Researcher: A lone phenylalanine sits on a helix in this arginine-rich site. The target is an ArsR/SmtB family metalloregulator transcription factor from a Patescibacteria bacterium: MNDVQKLERQLKAMANERRLLIIKELKKKSNMSVSELADALGTSIFPMSQHLRILRAAEIVIYKRRGRHVTYRLLLPQQQPIKQIIAQL

The starting design is a 90-residue minibinder: QANYEIIEIILFVAFDIMDALGLPEETIAKILSKFNDEFQEAAEAEEEGDEEKKKKILESVIRKLGKEFGKESGDEEKVEEMVEDVFEEL

A model of the two together, with the target as the first chain:
């Protein structure tokens, strides 16, 4: 995947209010589960799982899995302009 | 401890398989709609803290997901490898 294709995917993934709020939450507290993020944002597990899948595919978040337990954190560092967009949240 | 841990991992595995197979987005809803009873049982097992019931449900659902995705994609060997990888980590 070239740099333009990656940027397009990242911009599309960030063009959603809920996904921006997820990024904002992960700036505050890293390594959050789907349930913790769903609770923090007042949404349910299925929509949250889909949002995190989209953010992961765009290389904005990464996960860590230990057996049945999965947590997410921001993928850092990011290049511009994504770095500045995250900083503004 | 995370709430509804087995529901979370079931969804994680389902999305991972779908993405690896390159299946259309609507496929996930079609397949997951077949598991409404299992999702309800999983939620009850989580709330009860019944670890043996949680393990049985998780293993049963992952096997059934593999079967459903294998049928949808026609690539049963790749799906079986993915399912085996999941079980090795459980």
């Amino acid at each position: 995947m070239n740099d333009v294709q990656k940027l397009e995917r990242q911009l599309k993934a960030m063009a959603n209010e809920r996904r921006l709020l997820i990024i904002k939450e992960l700036k505050k507290k890293s390594n959050m589960s789907v349930s913790e993020l769903a609770d923090a944002l007042g949404t349910s597990i299925f929509p949250m799982s889909q949002h995190l899948r989209i953010l992961r595919a765009a290389e904005i978040v990464i996960y860590k899995r230990r057996g049945r337990h999965v947590t997410y954190r921001l993928l850092l560092p990011q290049q511009q302009p994504i770095k500045q967009i995250i900083a503004q949240l | 401890q995370a709430n509804y841990e087995i529901i979370e991992i079931i969804l994680f595995v389902a999305f991972d398989i779908m993405d690896a197979l390159g299946l259309p987005e609507e496929t996930i809803a079609k397949i997951l709609s077949k598991f409404n009873d299992e999702f309800q049982e999983a939620a009850e097992a989580e709330e009860e803290g019944d670890e043996e019931k949680k393990k049985k449900i998780l293993e049963s659902v992952i096997r059934k997901l593999g079967k459903e995705f294998g049928k949808e994609s026609g690539d049963e060997e790749k799906v079986e490898e993915m399912v085996e990888d999941v079980f090795e980590e459980l």

Modeller: That phenylalanine is the target's F46. All structures and binding effects here are computed, not measured, and may be mistaken. Each step makes swaps in the binder and is compared with the best design so far.

Researcher: The binder's E5 forms a salt bridge with the target's R68, and its F15 rests on target F46, S49, Q50 and R53. Would E5→K + F15→H tighten or loosen the grip?

Modeller: Loosen it, by prediction. No reliable pose emerges. Lysine may repel R68, and histidine offers less hydrophobic surface, but either swap could be responsible.

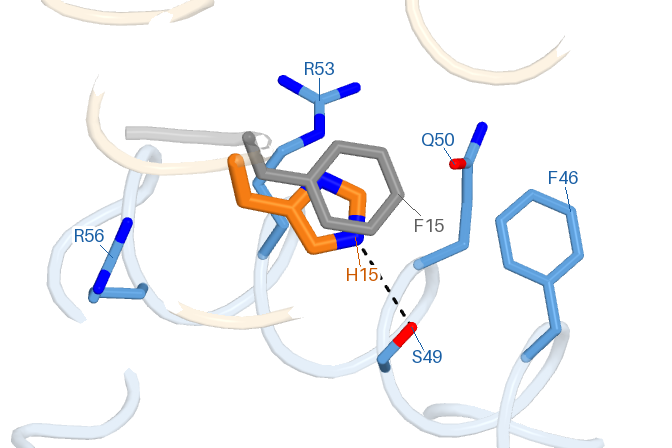
F15→H near target F46, S49, Q50 and R53, with the old side chain gray, the new one orange and target residues blue. Here and below, any dashes link polar atoms that lie close in one sampled model; the text follows the consensus of the predictions, so the two can differ.

Researcher: Besides E5 on R68, there is E8, which touches target V34 and I45 and hydrogen-bonds to S35. How does E5→S + E8→Y change binding?

Modeller: It sharply erodes predicted binding, leaving the placement uncertain. Serine gives up the salt bridge, and tyrosine may be too bulky beside V34.

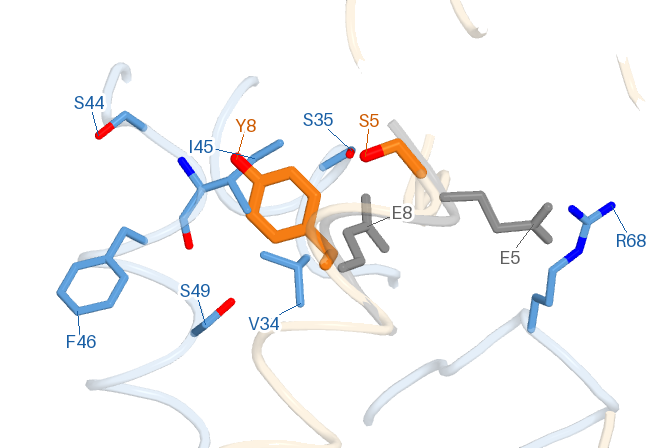
E5→S + E8→Y, overlaid on the earlier pose, near target V34, S35, I45 and R68.

Researcher: The binder's K54 lies near the target's R68, both positive, while E8 holds S35. Would E8→A + K54→R make it better or worse?

Modeller: Much worse, the prediction says, with no dependable pose. Alanine cannot keep E8's hydrogen bonds, and arginine keeps a like charge beside R68. This step cannot separate the two.

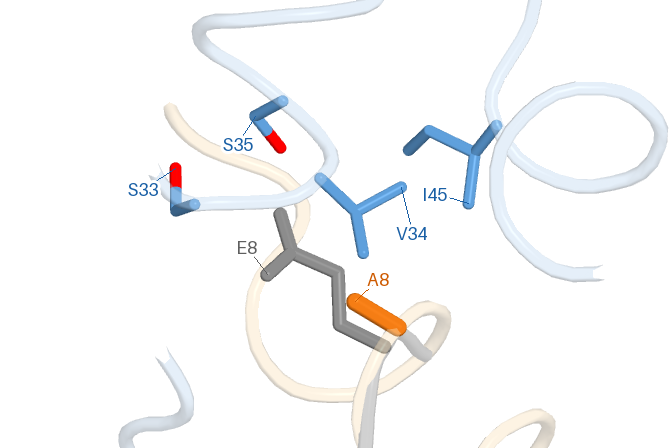
E8→A, overlaid on the earlier pose, near target V34, S35 and I45.

Researcher: F15 covers the target's F46 patch, and D19 pairs with target R53. What is your verdict on F15→L + D19→N?

Modeller: Strongly unfavourable; expected binding drops and no convincing complex forms. Losing the ring, the negative charge or both probably weakens the hold around R53.

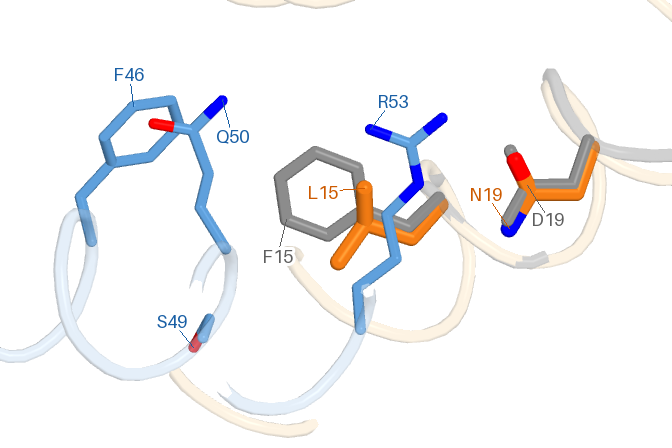
F15→L + D19→N, overlaid on the earlier pose, near target F46, S49, Q50 and R53.

Researcher: With D19 bridging to target R53 and K54 near target R68, would D19→P + K54→R help or hurt?

Modeller: Hurt badly, as modelled, and the pose is unresolved. Proline removes the charge and may distort the binder's first helix. K54→R is also suspect, since it recurs in a large loss.

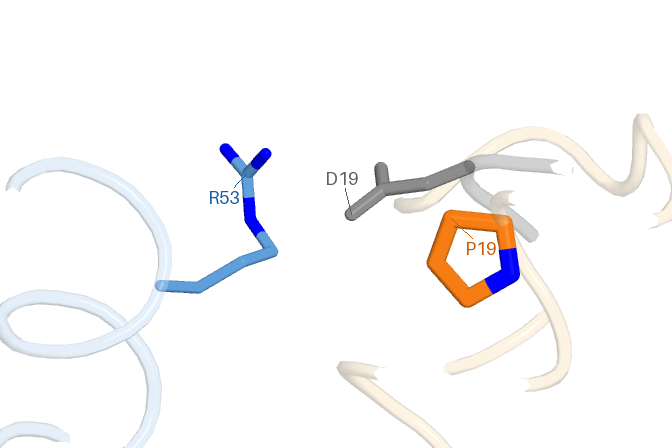
D19→P beside target R53.

Researcher: I9 lies against the target's R65 and R68, and K55 only grazes R68. Would I9→M + K55→A be a gain or a loss?

Modeller: A predicted gain, so this becomes the best design so far. M9 touches the same arginines, A55 remains peripheral, and E5 adds a hydrogen bond to target H69. Flexible methionine may fit the arginine stems better, or removing a positive charge may help.

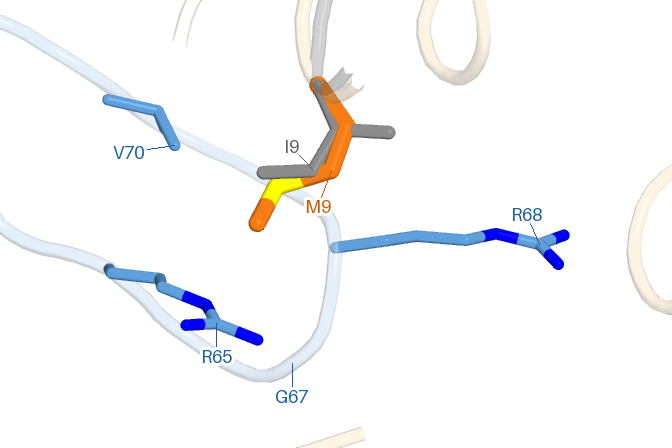
I9→M among target R65, G67, R68 and V70.

Researcher: K54 is still near the target's R68, and E89 touches and pairs with target R65. Would K54→D + E89→D tighten or loosen the grip?

Modeller: Loosen it, in the model. Both aspartates form salt bridges, D54 with R68 and D89 with R65. However, the shorter D89 no longer packs against R65, and R68 loses the binder's I6 and E51. The new charge pair may simply displace existing contacts.

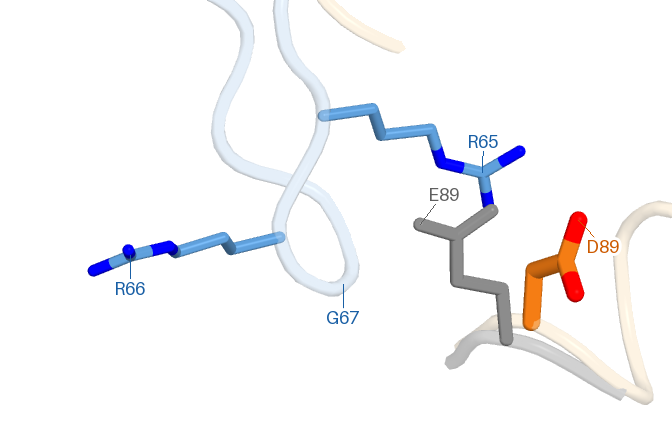
E89→D near target R65, R66 and G67.

Researcher: E8 touches target V34 and hydrogen-bonds to S35, while A29 has no lasting contact. How does E8→A + A29→M change binding?

Modeller: It boosts predicted binding, and both swaps are kept. A8 sits on V34, the backbone of the binder's N3 now hydrogen-bonds to S35, and M29 reaches target F46 from the second helix. Extra cover for that ring plausibly helps. E8 is evidently dispensable here, which adds to the suspicion of K54→R.

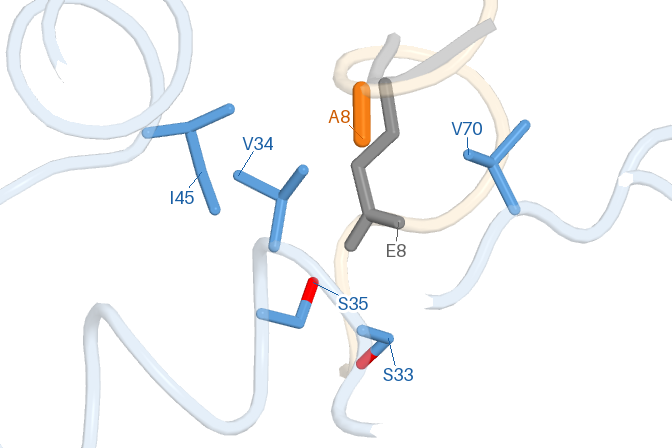
E8→A near target V34, S35, I45 and V70.

Researcher: F15 spans target F46, S49, Q50 and R53, and E89 leans on target R65. Would F15→Y + E89→Q make it better or worse?

Modeller: Far worse, by prediction. Y15 hydrogen-bonds to Q50 but leaves F46, and Q89 hydrogen-bonds to R65. The binder's E5 and I6 also lose R68. The new polar bonds apparently do not repay the lost packing and salt bridge.

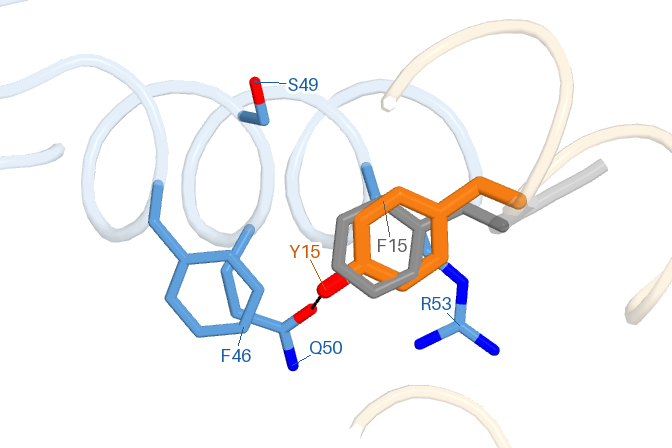
F15→Y near target F46, S49, Q50 and R53.

Researcher: I6 rests on the target's R68, and D16 now just brushes target R56. What is your verdict on I6→K + D16→F?

Modeller: Very unfavourable; computed binding falls and no pose is trustworthy. Lysine by R68 and a lost acid by R56 both seem ill suited to this positive surface.

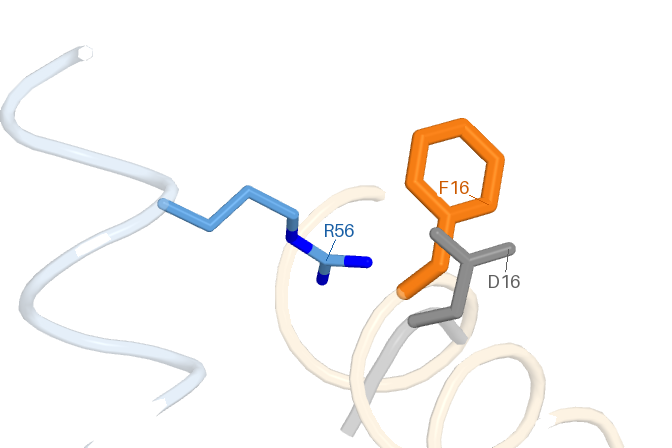
D16→F, overlaid on the earlier pose, beside target R56.

Researcher: E5 pairs with the target's R68, and L58 packs against it. Would E5→H + L58→M help or hurt?

Modeller: Hurt a great deal, the model says. M58 stays on R68, but H5 moves to target I45, I6 leaves R68, and N3 trades target S35 for H69. Without the salt bridge, the start of the binder may slip out of position.

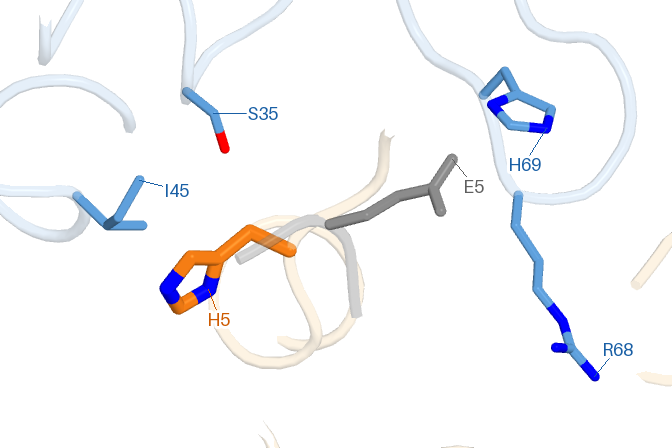
E5→H near target S35, I45, R68 and H69.

Researcher: M9 touches the target's R65 and R68, and L11 its I45, F46 and S49. Would M9→F + L11→F be a gain or a loss?

Modeller: An expected gain, and both swaps carry forward. F9 keeps the arginines and adds target V70, F11 keeps leucine's partners, and the binder's I28 now meets F46. Flat rings suit arginines and other rings, and probably fill the interface better, though the credit is shared.

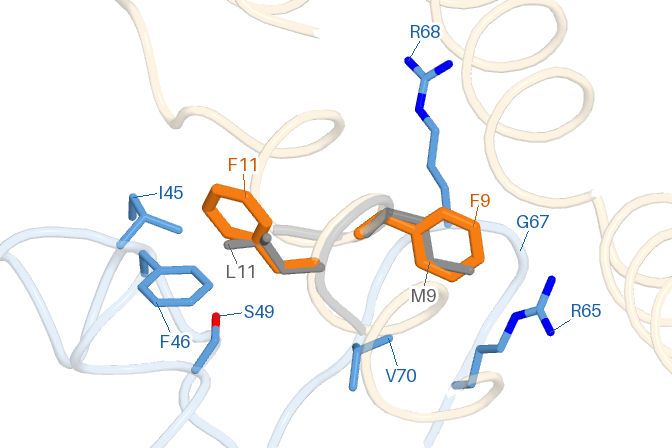
M9→F + L11→F near target I45, F46, S49, R65, R68 and V70.

Researcher: E5 bridges to target R68, and A8 sits on target V34. Would E5→Y + A8→R tighten or loosen the grip?

Modeller: Loosen it greatly, as computed, with no credible pose. The salt bridge is gone, and arginine probably crowds V34 while adding unwelcome positive charge.

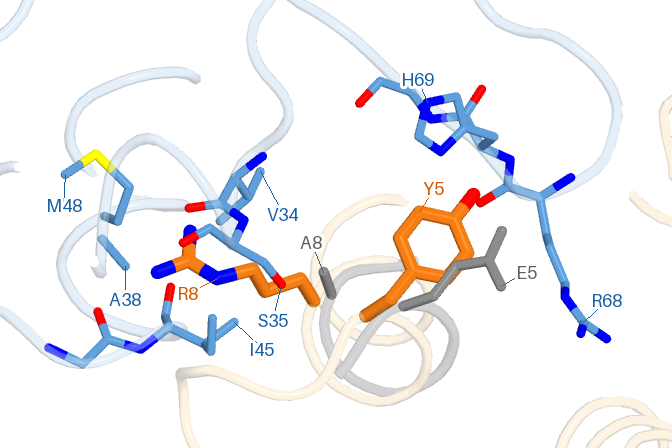
E5→Y + A8→R, overlaid on the earlier pose, near target V34, S35, I45 and R68.

Researcher: Y4 lies on the target's I45, and L21 has no regular target contact. How does Y4→E + L21→Q change binding?

Modeller: It severely erodes modelled binding, and the docking is uncertain. Glutamate is a poor partner for isoleucine, and glutamine might unsettle the binder's own fold.

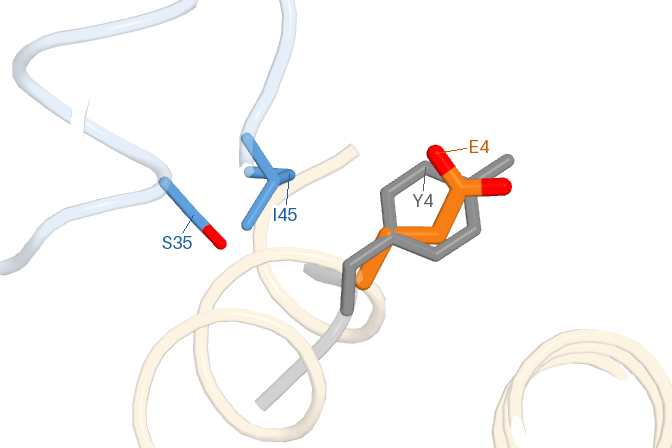
Y4→E, overlaid on the earlier pose, near target S35 and I45.

Researcher: Y4 and F11 both touch target I45, and F11 also meets F46 and S49. Would Y4→H + F11→L make it better or worse?

Modeller: Worse, by prediction. L11 keeps the same partners, but H4 only skims S35 and I45. The binder's N3 gains hydrogen bonds to target D39 and T43, while E5 and I6 lose R68. Smaller side chains may let this end shift.

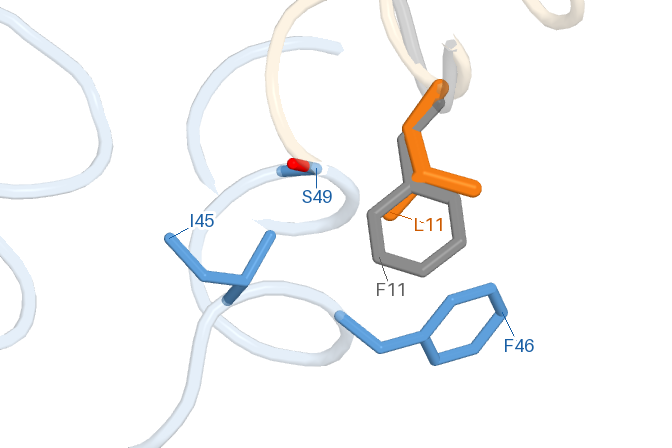
F11→L near target I45, F46 and S49.

Researcher: I7 makes no persistent target contact, and I28 touches target F46. What is your verdict on I7→L + I28→L?

Modeller: Neutral; predicted binding is about flat, so neither swap is kept. Neither leucine holds the target, while E5 gains a hydrogen bond to target H69 and the binder's M18 meets R53. These changes may offset the lost F46 contact, or it may matter little.

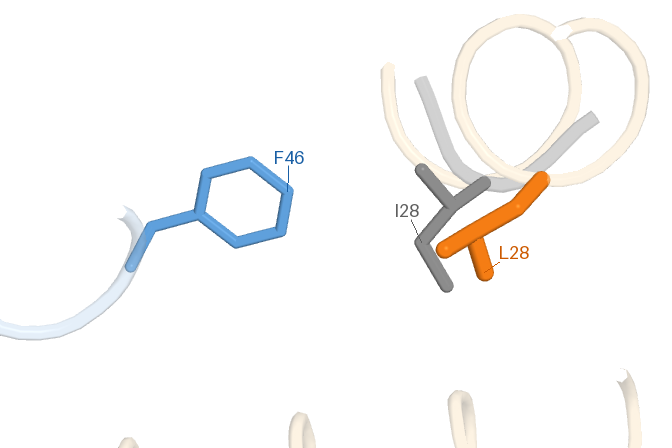
I28→L beside target F46.

Researcher: Which design comes out best overall?

Modeller: The one carrying E8→A + I9→F + L11→F + A29→M + K55→A. Its predicted binding is far better than the start's, and its modelled interface is confident: QANYEIIAFIFFVAFDIMDALGLPEETIMKILSKFNDEFQEAAEAEEEGDEEKKAKILESVIRKLGKEFGKESGDEEKVEEMVEDVFEEL

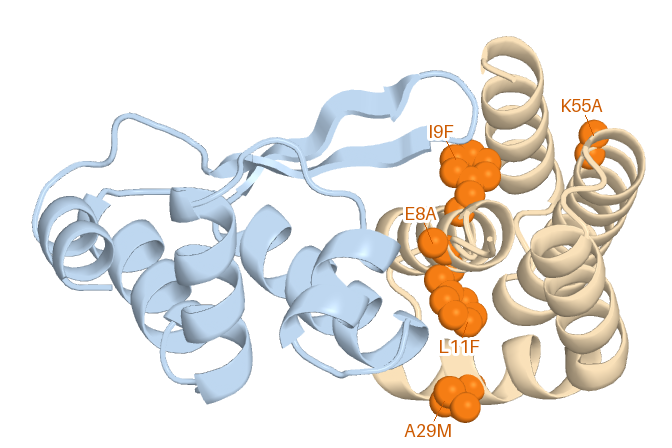
The final complex, with the target pale blue, the binder pale orange and side chains changed from the start as orange spheres.

Researcher: What does this target want from a binder?

Modeller: The predictions favor hydrophobic cover over the target's I45 and F46, supplied by Y4, F11 and F15 with support from I28, M29 and L32. They favor aromatic F9 and F12 on the strands bearing target Y63, R65 and V70, and a small residue at binder position 8 against V34.

They also favor acids facing the target's arginines, E5 and E51 at R68 and D19 and E25 at R53, with I6 and L58 packed on R68 and E89 on R65. Every step replacing E5, F15, D19 or Y4 is predicted to lose binding, although each includes another swap. The things to avoid appear to be added positive charge near R68, bulk at position 8, and polar bonds gained at the cost of packing.